Changing a minibinder against endoribonuclease YbeY

The target is endoribonuclease YbeY from Anaerolineaceae, or possibly one domain of it.

Target sequence: MIYFFVDEAYEALVRKEPLIRAAEETLRVENHSDSDVTISIQNDEALKSLNAQFMGTEAPTDVLSFTMDFFDPETERQYLGDILISYERAEEQAQTAGHSTENELILLIVHGILHLVGYDHGTEEEKSKMWKTQSEILKQLGCEIKRLPE

Starting minibinder: MLEIKSETVTPLKDENGKEIADIIRYVYDDGSVLELTLFKEDPNRIIVRMEMVNPDLDRLTKAQLIASIFKELGVGLKVYER

Co-folded model of the target and the binder:
Amino acid sequence: MIYFFVDEAYEALVRKEPLIRAAEETLRVENHSDSDVTISIQNDEALKSLNAQFMGTEAPTDVLSFTMDFFDPETERQYLGDILISYERAEEQAQTAGHSTENELILLIVHGILHLVGYDHGTEEEKSKMWKTQSEILKQLGCEIKRLPE
Amino acid sequence: MLEIKSETVTPLKDENGKEIADIIRYVYDDGSVLELTLFKEDPNRIIVRMEMVNPDLDRLTKAQLIASIFKELGVGLKVYER
């Protein structure tokens, strides 16, 4: 199940349905359809505060992924973790990339869920695998992600 | 805001009396409970029970309490900054 929250400041700017669908499709592709995830769209200050608390960095960031992977006996499902996204960073990044803010939010959700299911990009091999899978999911979603000139 | 008032550790034993896990019970100052089961031979298997006195606590706040405990114990938590 996708638990989806949007800060009051952004409720009128965010369509939940496409974002929840992107999360569900990513979980399905990764064989995690029965797992639970929380996604929260927040402001820069919320992300900065959590980044300082958990990473030791006092800076805004676009996304934080908290992998917690535990069994919840109340729901009888695995809880994979939390994905927190700064709307302000996503909006700025979408403008720079030349695609919609909604597509940027989809990108960050797909990326965050891949972290929750065990992907990383610390090595070139890990990076190549994660980005290939991410690109394939975005294509299935019909999401146009603009690439920066090389 | 919520502060841990007590922490107790209880072994979980199988039918032969072998200790297979530790059950760590945290009681917060409002009486809320967070309980972790940590399996000794399967470190990837974590069970979390939570009984919150305030039923209006949102899921994000509950998740942050769990993440803080995981961080303190050095188990189960990875945080990724993009």

Every structure and outcome here was predicted by computer, and none was measured in an experiment.

1. The first variant was Asp58→Thr, in the binder loop just before the helix, where the aspartate made no lasting contact with the target. It scored level with the starting design, which remained the reference, the best design so far. Threonine also stayed clear of the target, so removing the negative charge probably mattered little.

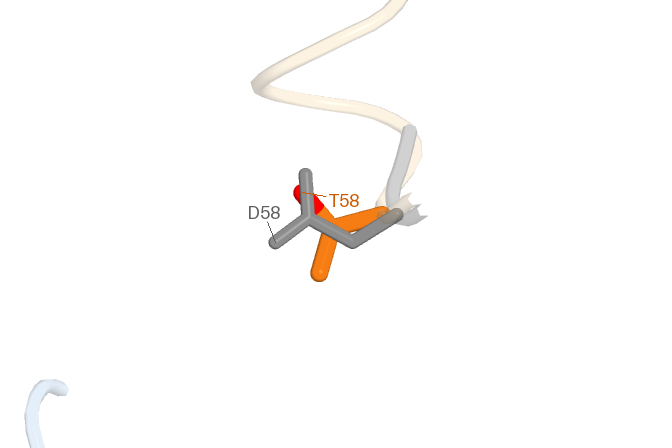
Asp58→Thr, with the old side chain in gray and the new one in orange; target residues, blue in these close-ups, are too distant to appear here. The close-ups each come from a single predicted structure, whose polar contacts are dashed; a bond that most other predictions lack is treated as absent in the text.

2. Ile66→Arg + Glu81→Arg altered the binder's helix and last strand. Ile66 had rested against target Met68 and Phe70, while Glu81 had hydrogen-bonded to target Asn51 and Thr61 and touched Leu64. The prediction was essentially unchanged, and neither change was kept. Arg66 retained its neighbors and added a hydrogen bond to target Tyr79 and a salt bridge to Asp82. Arg81 bonded to target Asn51 and Thr57 and lay against Met55. The new polar contacts may have only repaid the cost of taking charged groups out of water.

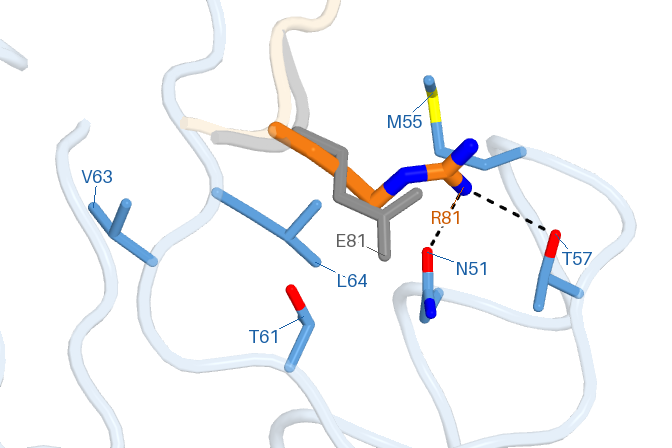
Glu81→Arg, with target Asn51, Met55, Thr57, Thr61, Val63 and Leu64.

3. Leu12→His changed a residue in the binder's first strand that had no regular partner on the target. The variant tied with the reference and was set aside. Histidine found no partner either, as expected away from the interface.

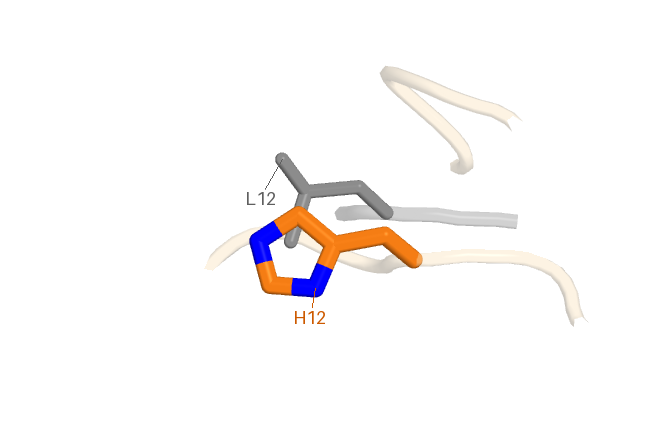
Leu12→His, with no target residue near enough to show.

4. Glu81→Ser shortened the binder side chain that bonded to target Asn51 and Thr61. It came out neither ahead nor behind, so glutamate stayed. Serine kept both hydrogen bonds and touched target Met55 instead of Leu64, while binder Tyr80 lost contact with target Asp120. A hydroxyl could apparently do this job without a negative charge.

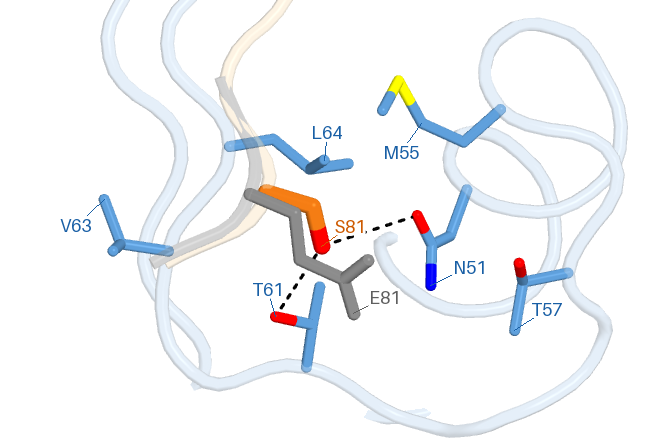
Glu81→Ser beside target Asn51, Met55, Thr57, Thr61, Val63 and Leu64.

5. Arg49→Val + Val79→Met changed the binder's fourth and fifth strands. Arg49 had leaned on target Pro73, and Val79 had sat against target Phe54, Met55 and Phe66. The result was a poorer predicted binder, and both changes were dropped. The new residues kept the same partners, but binder Leu77 lost target Phe54 and binder Glu81 lost target Thr61. The longer methionine may have displaced its neighbors, though the pair's effects cannot be separated.

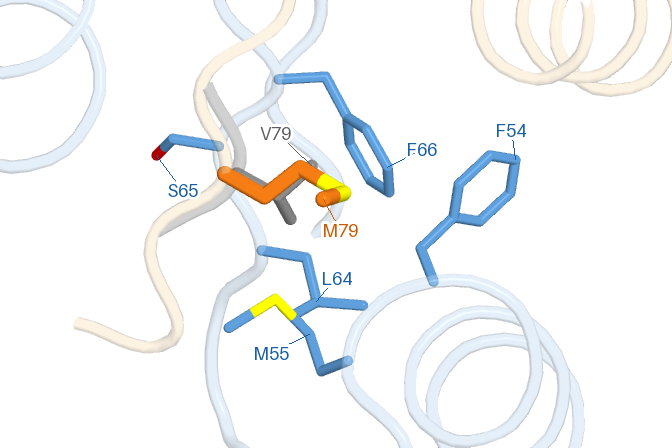
Val79→Met among target Phe54, Met55, Leu64, Ser65 and Phe66.

6. Arg49→Lys kept the positive charge at the binder position touching target Pro73. This made no real difference to the prediction and was not adopted. Lysine met the proline too, suggesting that the contact needed only the hydrocarbon part of the side chain. Elsewhere, binder Arg82 came near the similarly charged target Arg147.

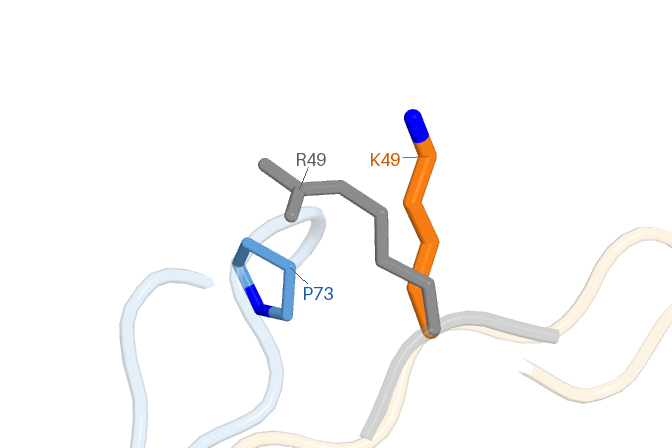
Arg49→Lys next to target Pro73.

7. Ser68→Ala + Glu81→Lys replaced two hydrogen-bonding binder residues: Ser68 on the helix, paired with target Gln53, and Glu81, paired with target Asn51 and Thr61. The variant scored about even with the reference, which stood. Ala68 only grazed target Phe54, and Lys81 lay against target Met55 without the old bonds. Binder Arg82 gained a bond to target Gln93, while binder Tyr80 left target Asp120. The lost hydrogen bonds seemed dispensable, perhaps because water could replace them.

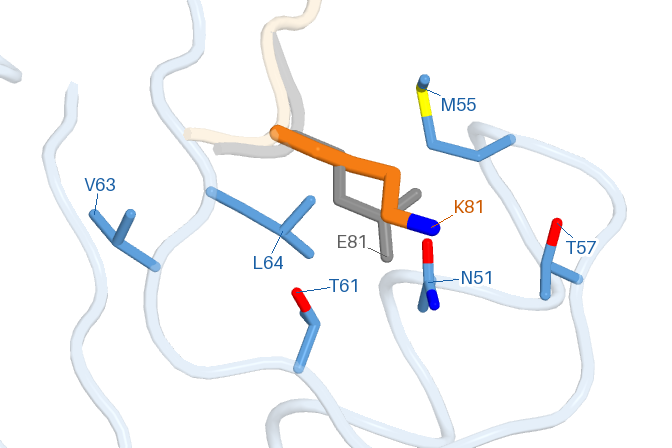
Glu81→Lys, with target Asn51, Met55, Thr57, Thr61, Val63 and Leu64.

8. Ser68→Ala on its own removed the binder hydroxyl that bonded to target Gln53. Again the prediction held steady, and the reference kept its serine. Alanine just brushed target Phe54. Either the bond was worth little, or alanine's preference for helices offset its loss.

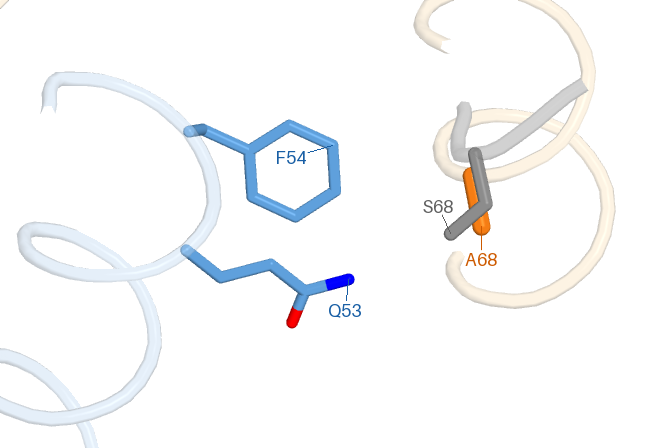
Ser68→Ala near target Gln53 and Phe54.

9. Ser68→Asn put an amide in place of the same hydroxyl facing target Gln53. It finished on a par with the reference and was not retained. Asparagine preserved the hydrogen bond, but with serine, alanine and asparagine all equivalent, this binder position appeared to contribute little.

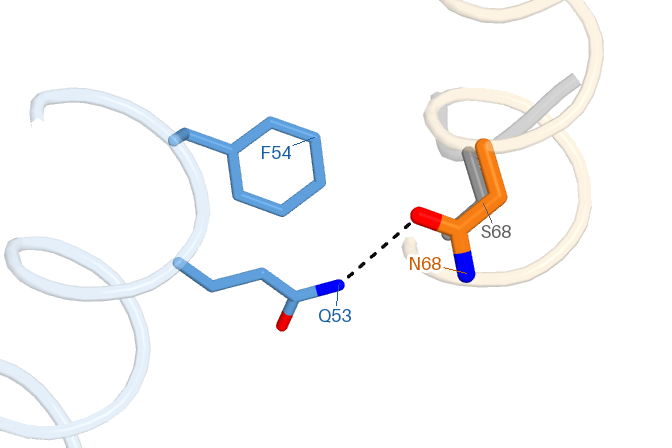
Ser68→Asn near target Gln53 and Phe54.

10. Gln64→Leu changed a binder helix residue that lay against target Leu50. The variant came out ahead in the prediction and became the reference. Leucine touched the same target residue, and binder Glu81 lost its hydrogen bond to target Thr61. The gain probably came from a better chemical match: a hydrocarbon side chain can cover a leucine without burying a polar amide.

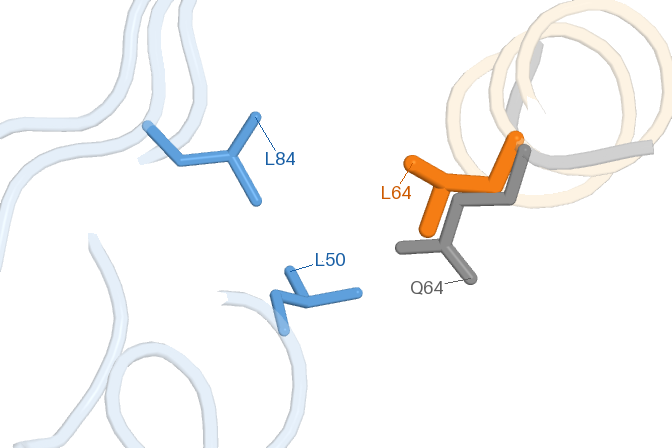
Gln64→Leu with target Leu50 and Leu84.

11. Arg59→Gln + Ser68→Ala came next, both on the binder helix. Arg59 had lain against target Tyr3 and Phe5, while Ser68 by now only skimmed target Gln53 and Phe54. This pair scored above the reference, and both changes were carried forward. Gln59 kept the aromatic partners, and Ala68 remained marginal. Binder Asp58 and Leu60 now reached target Phe5, and Leu60 also met Thr38. A shorter, neutral residue at 59 may have let this end of the helix settle onto the target's strands. Ala68's earlier lack of effect fits that reading, but Gln59 was never tried alone.

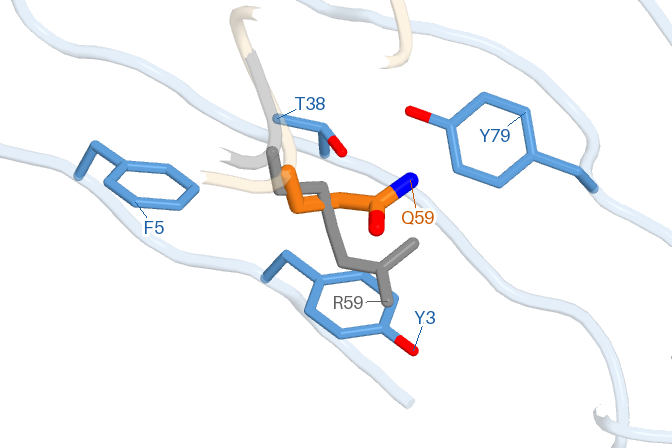
Arg59→Gln beside target Tyr3, Phe5, Thr38 and Tyr79.

12. Tyr80→Met removed a ring from the binder's last strand, where tyrosine touched target Ser65 and His115 and paired with Ser65 through the backbone. The two designs were about equal in the prediction, so tyrosine stayed. Methionine preserved the backbone bond and the His115 contact. Binder Glu81 lost target Asn51 and Leu64, and binder Arg82 traded its backbone bond with target Val63 for packing against it. The strand pairing at 80 may have mattered more than the ring.

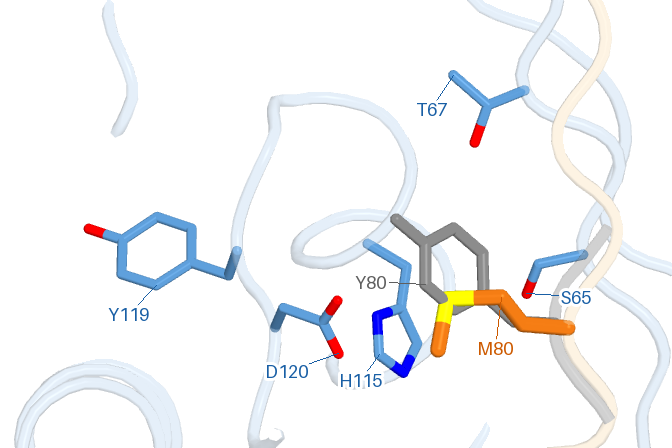
Tyr80→Met with target Ser65, Thr67, His115, Tyr119 and Asp120.

13. Phe70→Ile + Arg82→Lys changed the binder's helix and final residue. Binder Phe70 had nestled against target Met68 and the target's own Phe70. Arg82 had formed a salt bridge with target Asp62, sat near Arg147, and bonded through its backbone to Val63, His111, His115 and His121. The variant fell far behind in the prediction and was discarded. Ile70 reached only target Met68, and Lys82 kept only the histidine bonds. Binder Leu77 also lost target Met68, and binder Glu81 its bond to target Thr61. Losing the aromatic pairing, the terminal contacts or both could account for the drop.

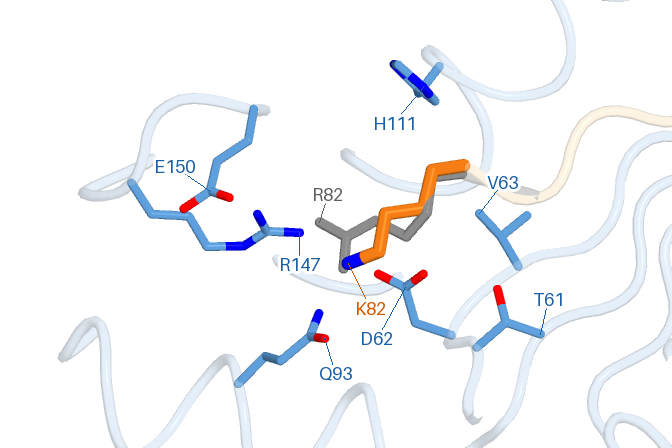
Arg82→Lys among target Thr61, Asp62, Val63, Gln93, His111, Arg147 and Glu150.

14. Arg82→Tyr replaced only that terminal binder residue, with its salt bridge to target Asp62 and its backbone bonds. It scored much like the reference, and arginine was retained. Tyrosine lay against target Val63, Leu108 and His111 and kept the backbone bond to His121, while binder Glu81 lost target Asn51, Thr61 and Leu64. The salt bridge thus looked replaceable. That casts suspicion on Phe70→Ile in the previous variant, although tyrosine's new packing may have compensated in a way lysine could not.

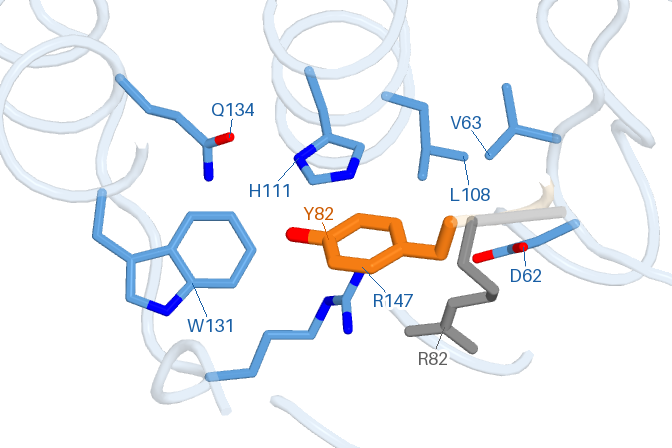
Arg82→Tyr among target Asp62, Val63, Leu108, His111, Trp131, Gln134 and Arg147.

15. Lys13→Tyr returned to the binder's first strand, where lysine had no persistent contact with the target. The prediction stayed where it was, as did the reference. Tyrosine was likewise out of reach, leaving its ring nothing on the target to cover.

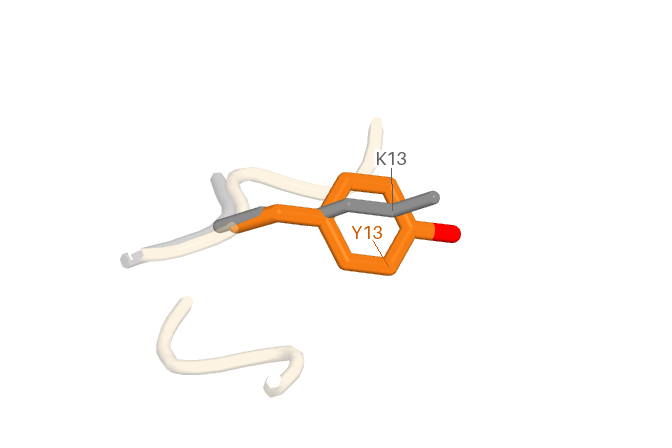
Lys13→Tyr, with no target residue close enough to appear.

16. Ala63→Ser added a hydroxyl to a small binder helix residue that touched target Tyr79. This gave a better predicted binder, which became the reference. Serine kept that contact and formed a hydrogen bond to target Asp82. Binder Gln59 also reached target Tyr79, while binder Ala67 and Leu77 lost target Met68 and binder Glu81 lost its bond to target Thr61. The hydroxyl probably helped by giving the carboxylate a partner while adding little bulk.

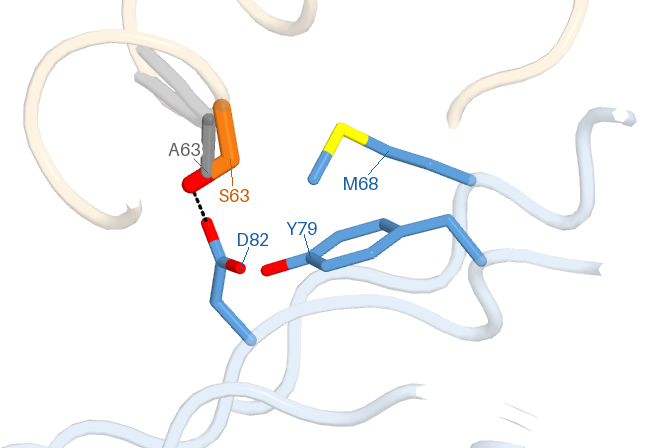
Ala63→Ser with target Met68, Tyr79 and Asp82.

17. Ile66→Leu moved the branch point of the binder side chain resting on target Met68 and Phe70. The variant scored below the reference, so isoleucine stayed. Leucine touched the same residues, leaving the loss unexplained by the contacts. A subtle difference in fit is possible, though arginine had been tolerated here in an earlier paired change.

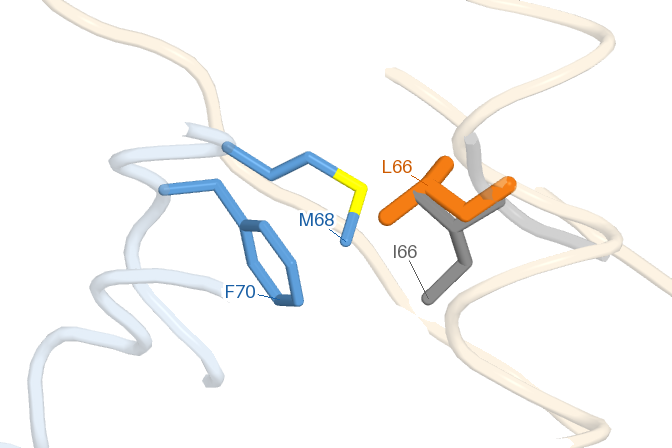
Ile66→Leu against target Met68 and Phe70.

The best design overall came from variant 16 and carried Arg59→Gln + Ala63→Ser + Gln64→Leu + Ser68→Ala, all on the binder helix. It came out far ahead of the start in the prediction, with a confidently modelled interface.

Final sequence: MLEIKSETVTPLKDENGKEIADIIRYVYDDGSVLELTLFKEDPNRIIVRMEMVNPDLDQLTKSLLIAAIFKELGVGLKVYER

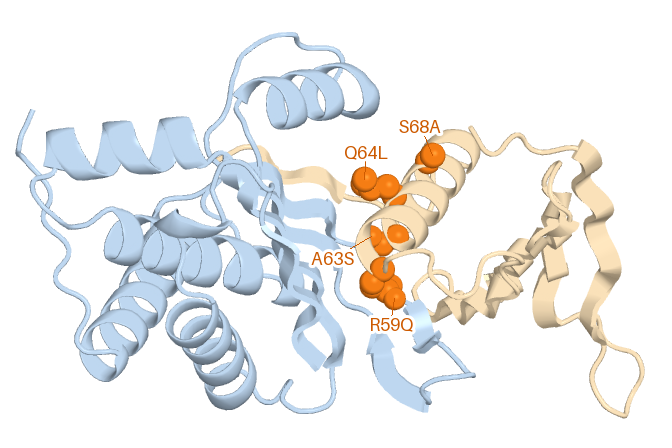
The final complex, with the target in pale blue, the binder in pale orange and the side chains that differ from the start as orange spheres.

For this target, the predictions favor a helix that covers hydrophobic patches, supported by strands that pair with the target's backbone. Binder Ile46 and Val48 bond to target Phe71, while binder Lys78 and Tyr80 bond to target Thr67 and Ser65. Binder Leu77 and Val79 together cover target Phe54, Met55 and Phe66. Of these binder positions, only 79 and 80 were varied.

On the binder helix, the predictions favor leucine at 64 against target Leu50 and a small hydrogen-bond donor at 63 for target Asp82. Neutral glutamine at 59 suits target Tyr3 and Phe5, with the caveat that it arrived alongside Ala68. Isoleucine at 66 and phenylalanine at 70 are worth keeping against target Met68 and Phe70.

The predictions argue against leucine at binder position 66, against Arg49→Val + Val79→Met, and most strongly against Phe70→Ile + Arg82→Lys. Binder positions 68, 80, 81 and 82 each accepted a quite different side chain, and the changes at 12, 13 and 58 had no effect. Extra polar contacts did not reliably help; the predicted gains came from modest changes that appeared to match the helix face to the target surface beneath it.